A binder for this site on N-acetylglutamate synthase faced a mixed chemical problem. The target's strands presented aromatic rings interspersed with hydroxyl groups, while its loops offered polar side chains and backbone. Covering nonpolar surface is generally favorable, but burying a polar group costs energy unless its hydrogen bonds to water are replaced. Structures and effects alike were computed, with nothing measured in a laboratory.

Target sequence: MASSEIHERLNNRRFTVANNTHGLSGNGTVFHYLVDGGAITGTYRGGRIRMGSQVGRVTGRNTIELLYHCITTEDEILAGWSRGEIGQDQHGLTTLHFVWGWLSGATGGGESSYVELAD

Starting minibinder, 64 residues: MKKYKFKLIDGEHMGIWQANIFDENGEKLEMAGDSDAKTAEEFKEKVVEYLKEEYKTDDVEILN

This is the structural model for those sequences.
Amino acid sequence: MASSEIHERLNNRRFTVANNTHGLSGNGTVFHYLVDGGAITGTYRGGRIRMGSQVGRVTGRNTIELLYHCITTEDEILAGWSRGEIGQDQHGLTTLHFVWGWLSGATGGGESSYVELAD
Amino acid sequence: MKKYKFKLIDGEHMGIWQANIFDENGEKLEMAGDSDAKTAEEFKEKVVEYLKEEYKTDDVEILN
Repeated sequence: MASSEIHERLNNRRFTVANNTHGLSGNGTVFHYLVDGGAITGTYRGGRIRMGSQVGRVTGRNTIELLYHCITTEDEILAGWSRGEIGQDQHGLTTLHFVWGWLSGATGGGESSYVELAD
Repeated sequence: MKKYKFKLIDGEHMGIWQANIFDENGEKLEMAGDSDAKTAEEFKEKVVEYLKEEYKTDDVEILN
């Protein structure tokens, strides 16, 4: 049962980047996750992301790790890794906070945050 | 108008630029991101505009 909370909060749910939707225009990138046992798959696209995929696994009670790759509207291929922690905001929506880095292209990395789309 | 500060993450996570936004005392308020920006410079412009509209400020410092 260690992964049941992650399944509930992540499986078949959609996410966007945190806190900017009403201040910025354009098509936001929408992330969609599926969880099957301890395995995770995801897709994302929108904005400058023509198409993207993720594969990963549950690593703890509220933690996951992923590999991601995508192609941008400028025909760039980006690939990297993410380690994430799943939480909940004050309204009951799932939050994701990642530390991440590149596997291809430029060096770099950092933190990032995402929140579940309501409805 | 209050002063605000922001600092970009080092790169773009999954192709998305993001920044931490801070108040004048250095306390983190939120992260902001943009799905359309192609470059860090374009993203910085978008964050400045966001702060102008949502926080009603033109007094913004970009942290390195």

Each candidate was made from, and compared with, the best design so far, called the reference.

The first candidate combined E12W and D36M, both in binder loops, and ranked higher than the start. Glu12 had formed a salt bridge with target Arg48, whereas Trp12 lay against target Ile49, Leu78 and Trp102, with a hydrogen bond from its backbone to Trp102. Asp36 had only grazed the target, but Met36 rested on its His22, Asn27 and Gly28. Added nonpolar contact at either position may have outweighed the lost salt bridge. Both substitutions were carried forward.

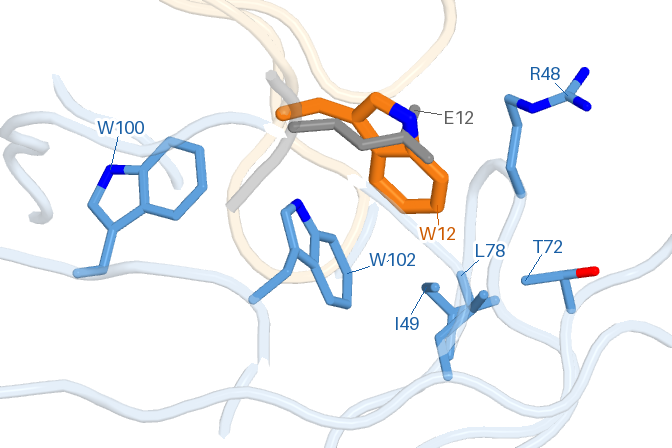
E12W, with the old side chain gray, the new one orange, and target residues including Arg48, Leu78 and Trp102 blue. Each close-up shows one of several predicted models, with close polar atoms joined by dashes; the text follows the consensus of the predictions, so the two can differ.

With D10I and M14P, predicted binding was far weaker, and the binder could not be placed reliably. In the reference loop, Asp10 had bonded backbone to backbone with target Gly109, and Met14 had nestled among target Phe31, Tyr44, Gln54 and Tyr68. Proline, short and rigid, may have left that pocket unfilled.

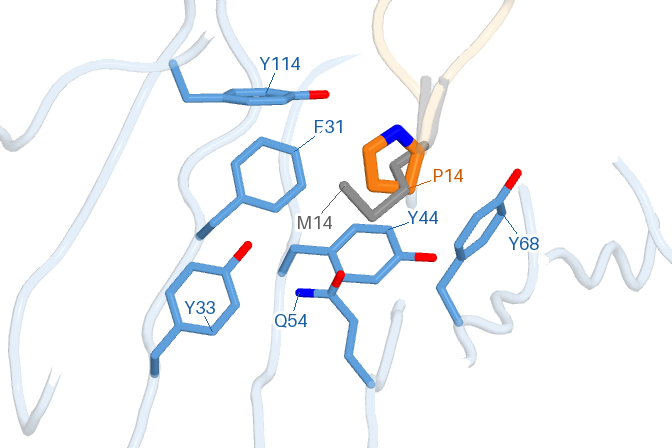
M14P among target Phe31, Tyr44, Gln54 and Tyr68.

Pairing M14I with D34M ranked far lower and left the binding geometry uncertain. Branched isoleucine perhaps lacked methionine's reach among the target's rings, although the binder's third strand also gave up Asp34, a hydrogen-bond partner of target Thr21.

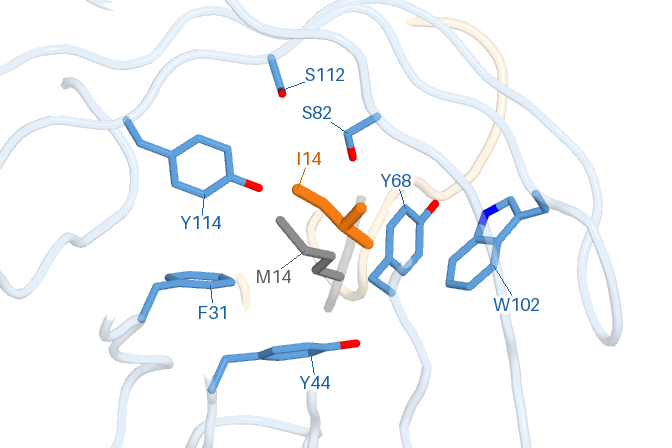
M14I, overlaid on the reference pose, near target Phe31, Tyr44 and Tyr68.

The predicted effect of I9L with M14P was strongly negative, and no dependable complex emerged. Loop residue Ile9 had touched target Trp100 and Gly110. Since leucine is chemically similar, proline was the likelier cause, though it was never tested alone.

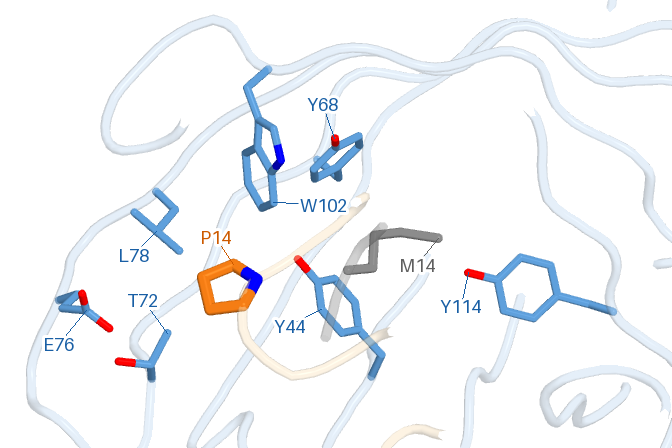
M14P, overlaid on the reference pose, near target Tyr44, Tyr68 and Tyr114.

A candidate bearing M31F and M36D ranked lower. On the binder's third strand, Met31 had lain against target Glu111 and Ser112 and bonded through its backbone to Asn19, whereas Phe31 touched only Ser112 and Ser113. Asp36 traded methionine's packing for a hydrogen bond to the backbone of target Gly26. The salt bridge between binder Lys28 and target Glu111 also disappeared, so several losses could have contributed.

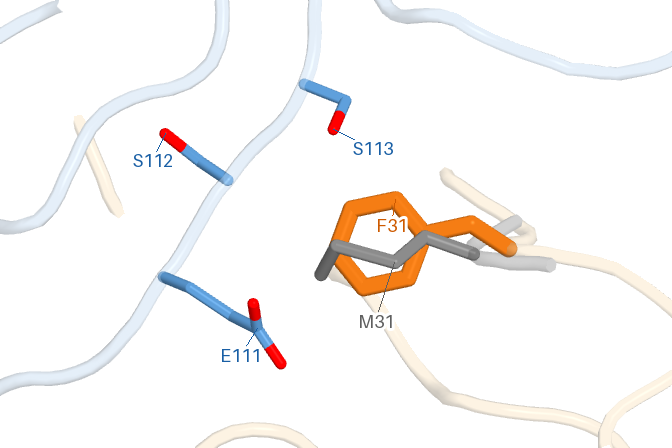
M31F beside target Glu111, Ser112 and Ser113.

W12V together with G33L gave much lower predicted affinity and no trustworthy placement. Valine offered less surface than tryptophan for target Leu78 and Trp102. Gly33, in the third strand, had hydrogen bonded to the backbone of target Ala18, Asn19 and Thr21, a close approach that leucine might have obstructed.

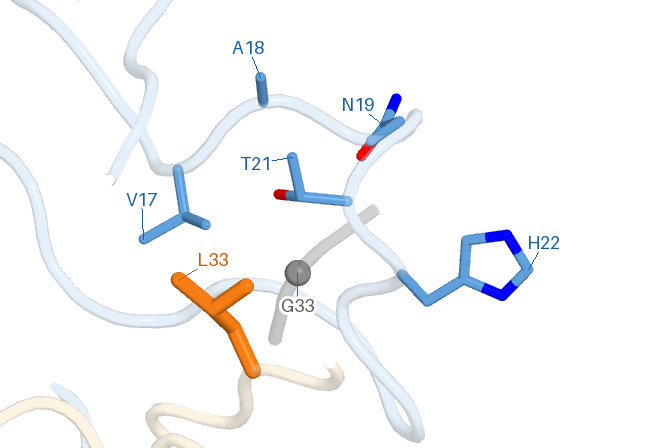
G33L beside target Ala18, Asn19 and Thr21.

Introducing E30L and Y50F produced a candidate that ranked far worse, its position on the target unresolved. Strand residue Glu30 had hydrogen bonded to target Asn19, while helix residue Tyr50 leaned on Asn19 and Thr21. Both substitutions removed polar groups that probably suited this polar target loop.

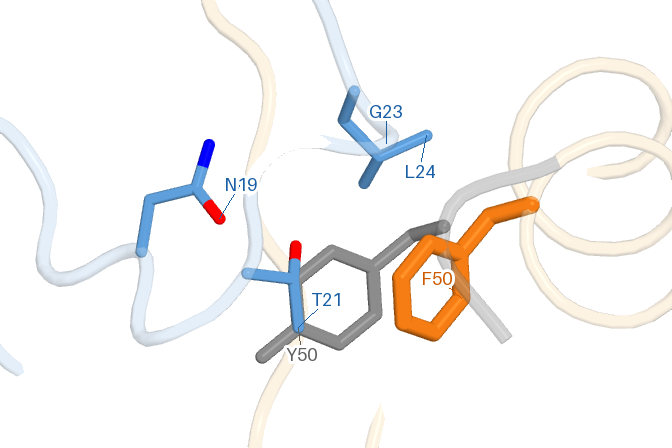
Y50F near target Asn19 and Thr21.

For M14I with A37D, predicted binding was much weaker, with no reliable arrangement of the chains. Loop residue Ala37 had scarcely reached target Arg48, so its contacts explained little. Losing Met14 from the aromatic pocket was again a plausible cause.

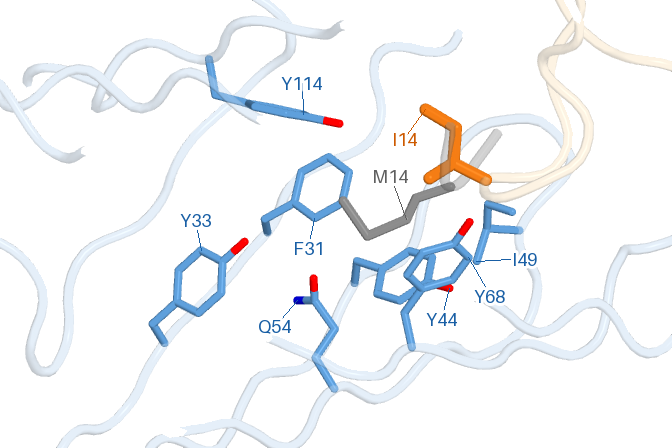
M14I among target Phe31, Tyr44, Gln54 and Tyr68.

The combination of W12F and K46H ranked better. Phe12 kept contact with target Leu78 and Trp102 and lay against Arg48 instead of Ile49. On the binder's helix, His46 settled against target Thr21 and His22, which Lys46 had only brushed. A smaller ring apparently sufficed at position 12, but either change could have supplied the gain. This candidate became the reference.

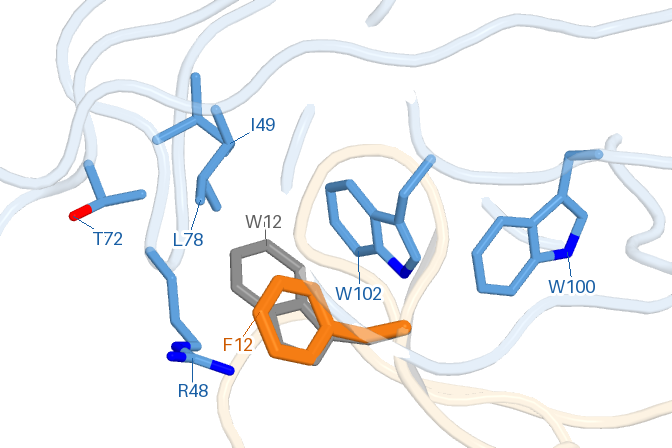
W12F beside target Arg48, Leu78 and Trp102.

H13M and D34L had a large negative predicted effect, leaving no credible pose. Loop residue His13 had sat among target Tyr68, Phe98, Trp100 and Tyr114, hydrogen bonding to Ser82, Ser112 and Tyr114. Methionine presumably could not satisfy those hydroxyls, and leucine lacked the carboxylate that suited Asp34 to target Thr21.

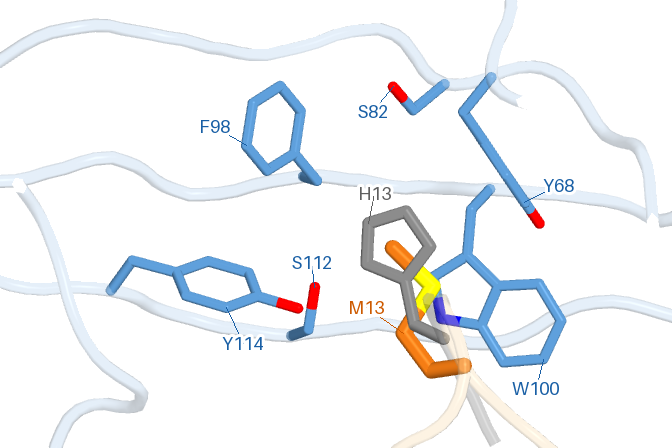
H13M among target Ser82, Trp100, Ser112 and Tyr114.

The candidate with H13R and Y50A ranked far lower and could not be positioned with confidence. Arginine can donate hydrogen bonds, but its length and charge probably fitted the histidine pocket poorly. Alanine also removed the ring that had covered target Asn19 and Thr21.

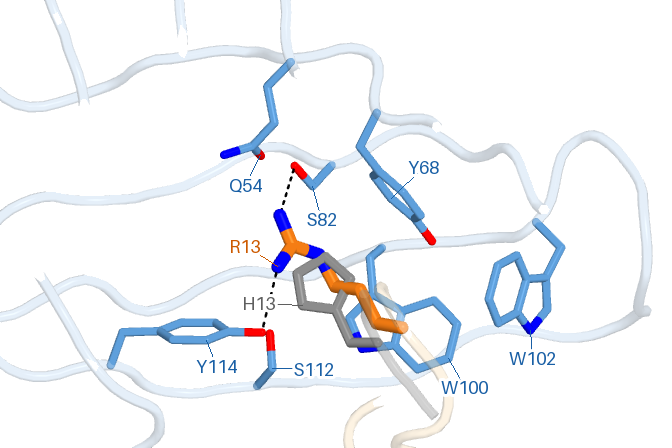
H13R among target Tyr68, Ser82, Trp100 and Tyr114.

After G11D and M31I, predicted affinity was much lower. Loop residue Gly11 had hardly met the target, whereas Asp11 hydrogen bonded to its Trp102. Ile31 retained methionine's partners and added target His97. However, binder Ile9 slipped off target Trp100 and Gly110, and binder Asp10 off target Gly108, suggesting that the new contacts came with a disturbed loop.

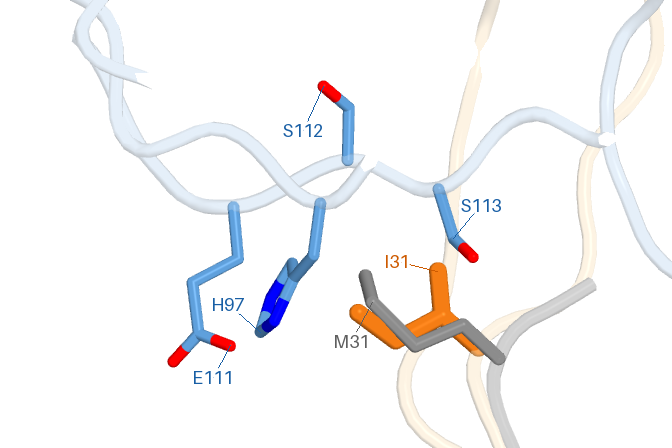
M31I beside target His97, Glu111, Ser112 and Ser113.

I16Y with M31F ranked far worse and yielded no dependable structure for the complex. Loop residue Ile16 had fitted against target Val17, Phe31 and Tyr114, where tyrosine may have been too bulky. Replacing binder Met31 could also have contributed.

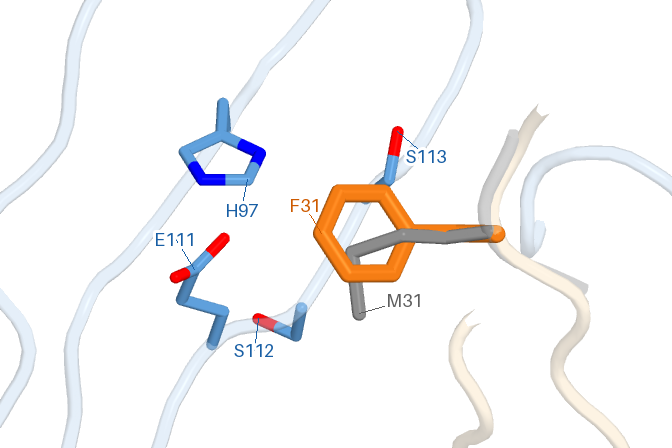
M31F, overlaid on the reference pose, near target His97, Glu111 and Ser112.

With I9N and S35D, predicted binding was stronger. Asn9 preserved isoleucine's contacts with target Trp100 and Gly110 and added a hydrogen bond to the Glu111 backbone. In another binder loop, Asp35 kept serine's bond to the target Thr29 backbone, lost a backbone bond to Arg48, and gained hydrogen bonds to Asn20 and His22. Better polar pairing at either site plausibly helped, and both substitutions entered the reference.

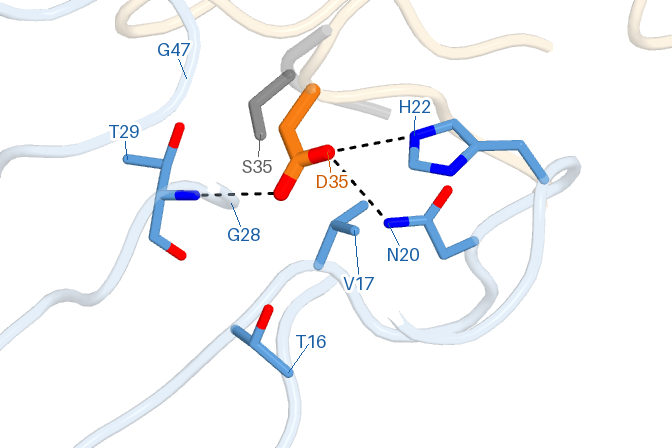
S35D near target Asn20, His22, Gly28 and Thr29.

The predicted effect of F12Y with E30P was negative. Tyr12 stayed on target Leu78 and Trp102 and added hydrogen bonds to Arg48 and Glu76. Yet Pro30 lost glutamate's bond to target Asn19, and binder Asn9 lost its hold on target Trp100, Gly110 and Glu111. These losses may have outweighed any benefit from the hydroxyl.

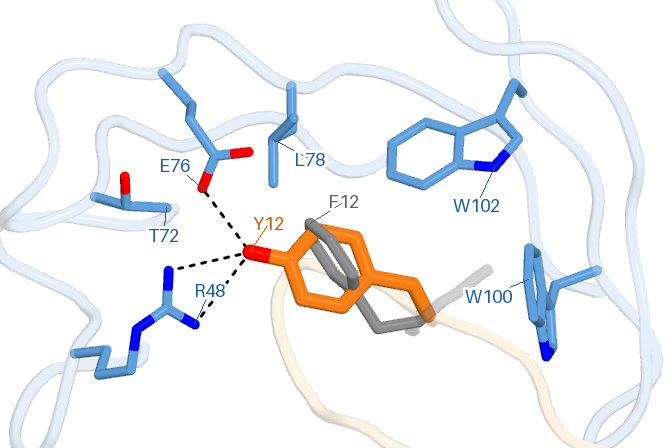
F12Y beside target Arg48, Glu76, Leu78 and Trp102.

A candidate carrying Q18D and K28Y ranked far lower. From the binder's second strand, Gln18 had touched target Val17 and Ser112 and bonded to Tyr114 and the Ser113 backbone, while the shorter Asp18 reached only Ser112. Loop residue Tyr28 found no lasting partner to replace lysine's salt bridge with target Glu111. Binder His13 also lost its bond to target Ser112, suggesting that the disruption spread into the pocket.

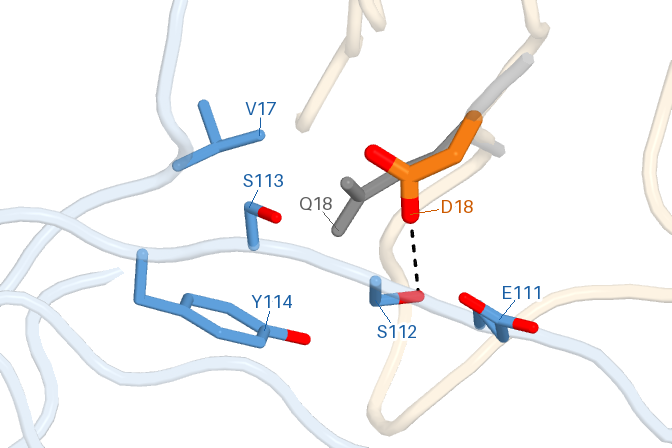
Q18D near target Val17, Ser112, Ser113 and Tyr114.

The best design overall carried I9N, E12F, S35D, D36M and K46H, and ranked far higher than the start.

Its sequence: MKKYKFKLNDGFHMGIWQANIFDENGEKLEMAGDDMAKTAEEFKEHVVEYLKEEYKTDDVEILN

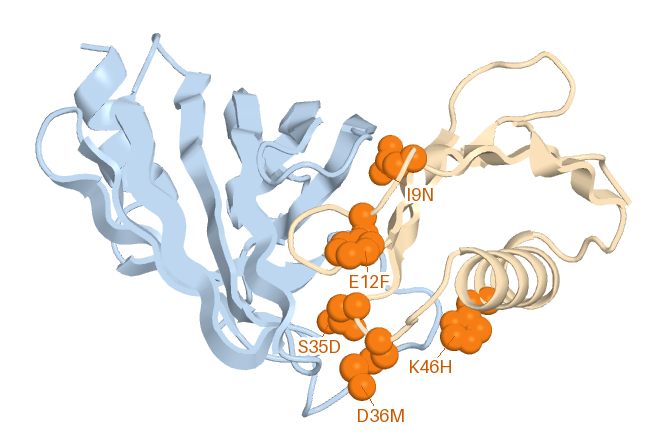
The whole final complex, with the target pale blue, the binder pale orange, and side chains that differ from the start as orange spheres.

The predictions favored a binder loop that filled the target's aromatic face: phenylalanine at position 12 against target Leu78 and Trp102, histidine at 13 among the hydroxyls, flexible methionine at 14, and compact, nonpolar isoleucine at 16. Around it, they favored hydrogen bonding from binder Asn9, Gln18, Glu30, Asp34 and Asp35, a positive charge at 28, and packing from Met31, Met36 and Tyr50. His46 was retained but was not among the final contacts.

Because substitutions came in pairs, these individual preferences remained inferences. On that basis, the changes to avoid were replacing binder His13 or Met14, adding side chains at Gly11 or Gly33, placing rings at 16 or 31, shortening Gln18, and stripping polar groups from the surface facing the target's Asn19 to His22 loop.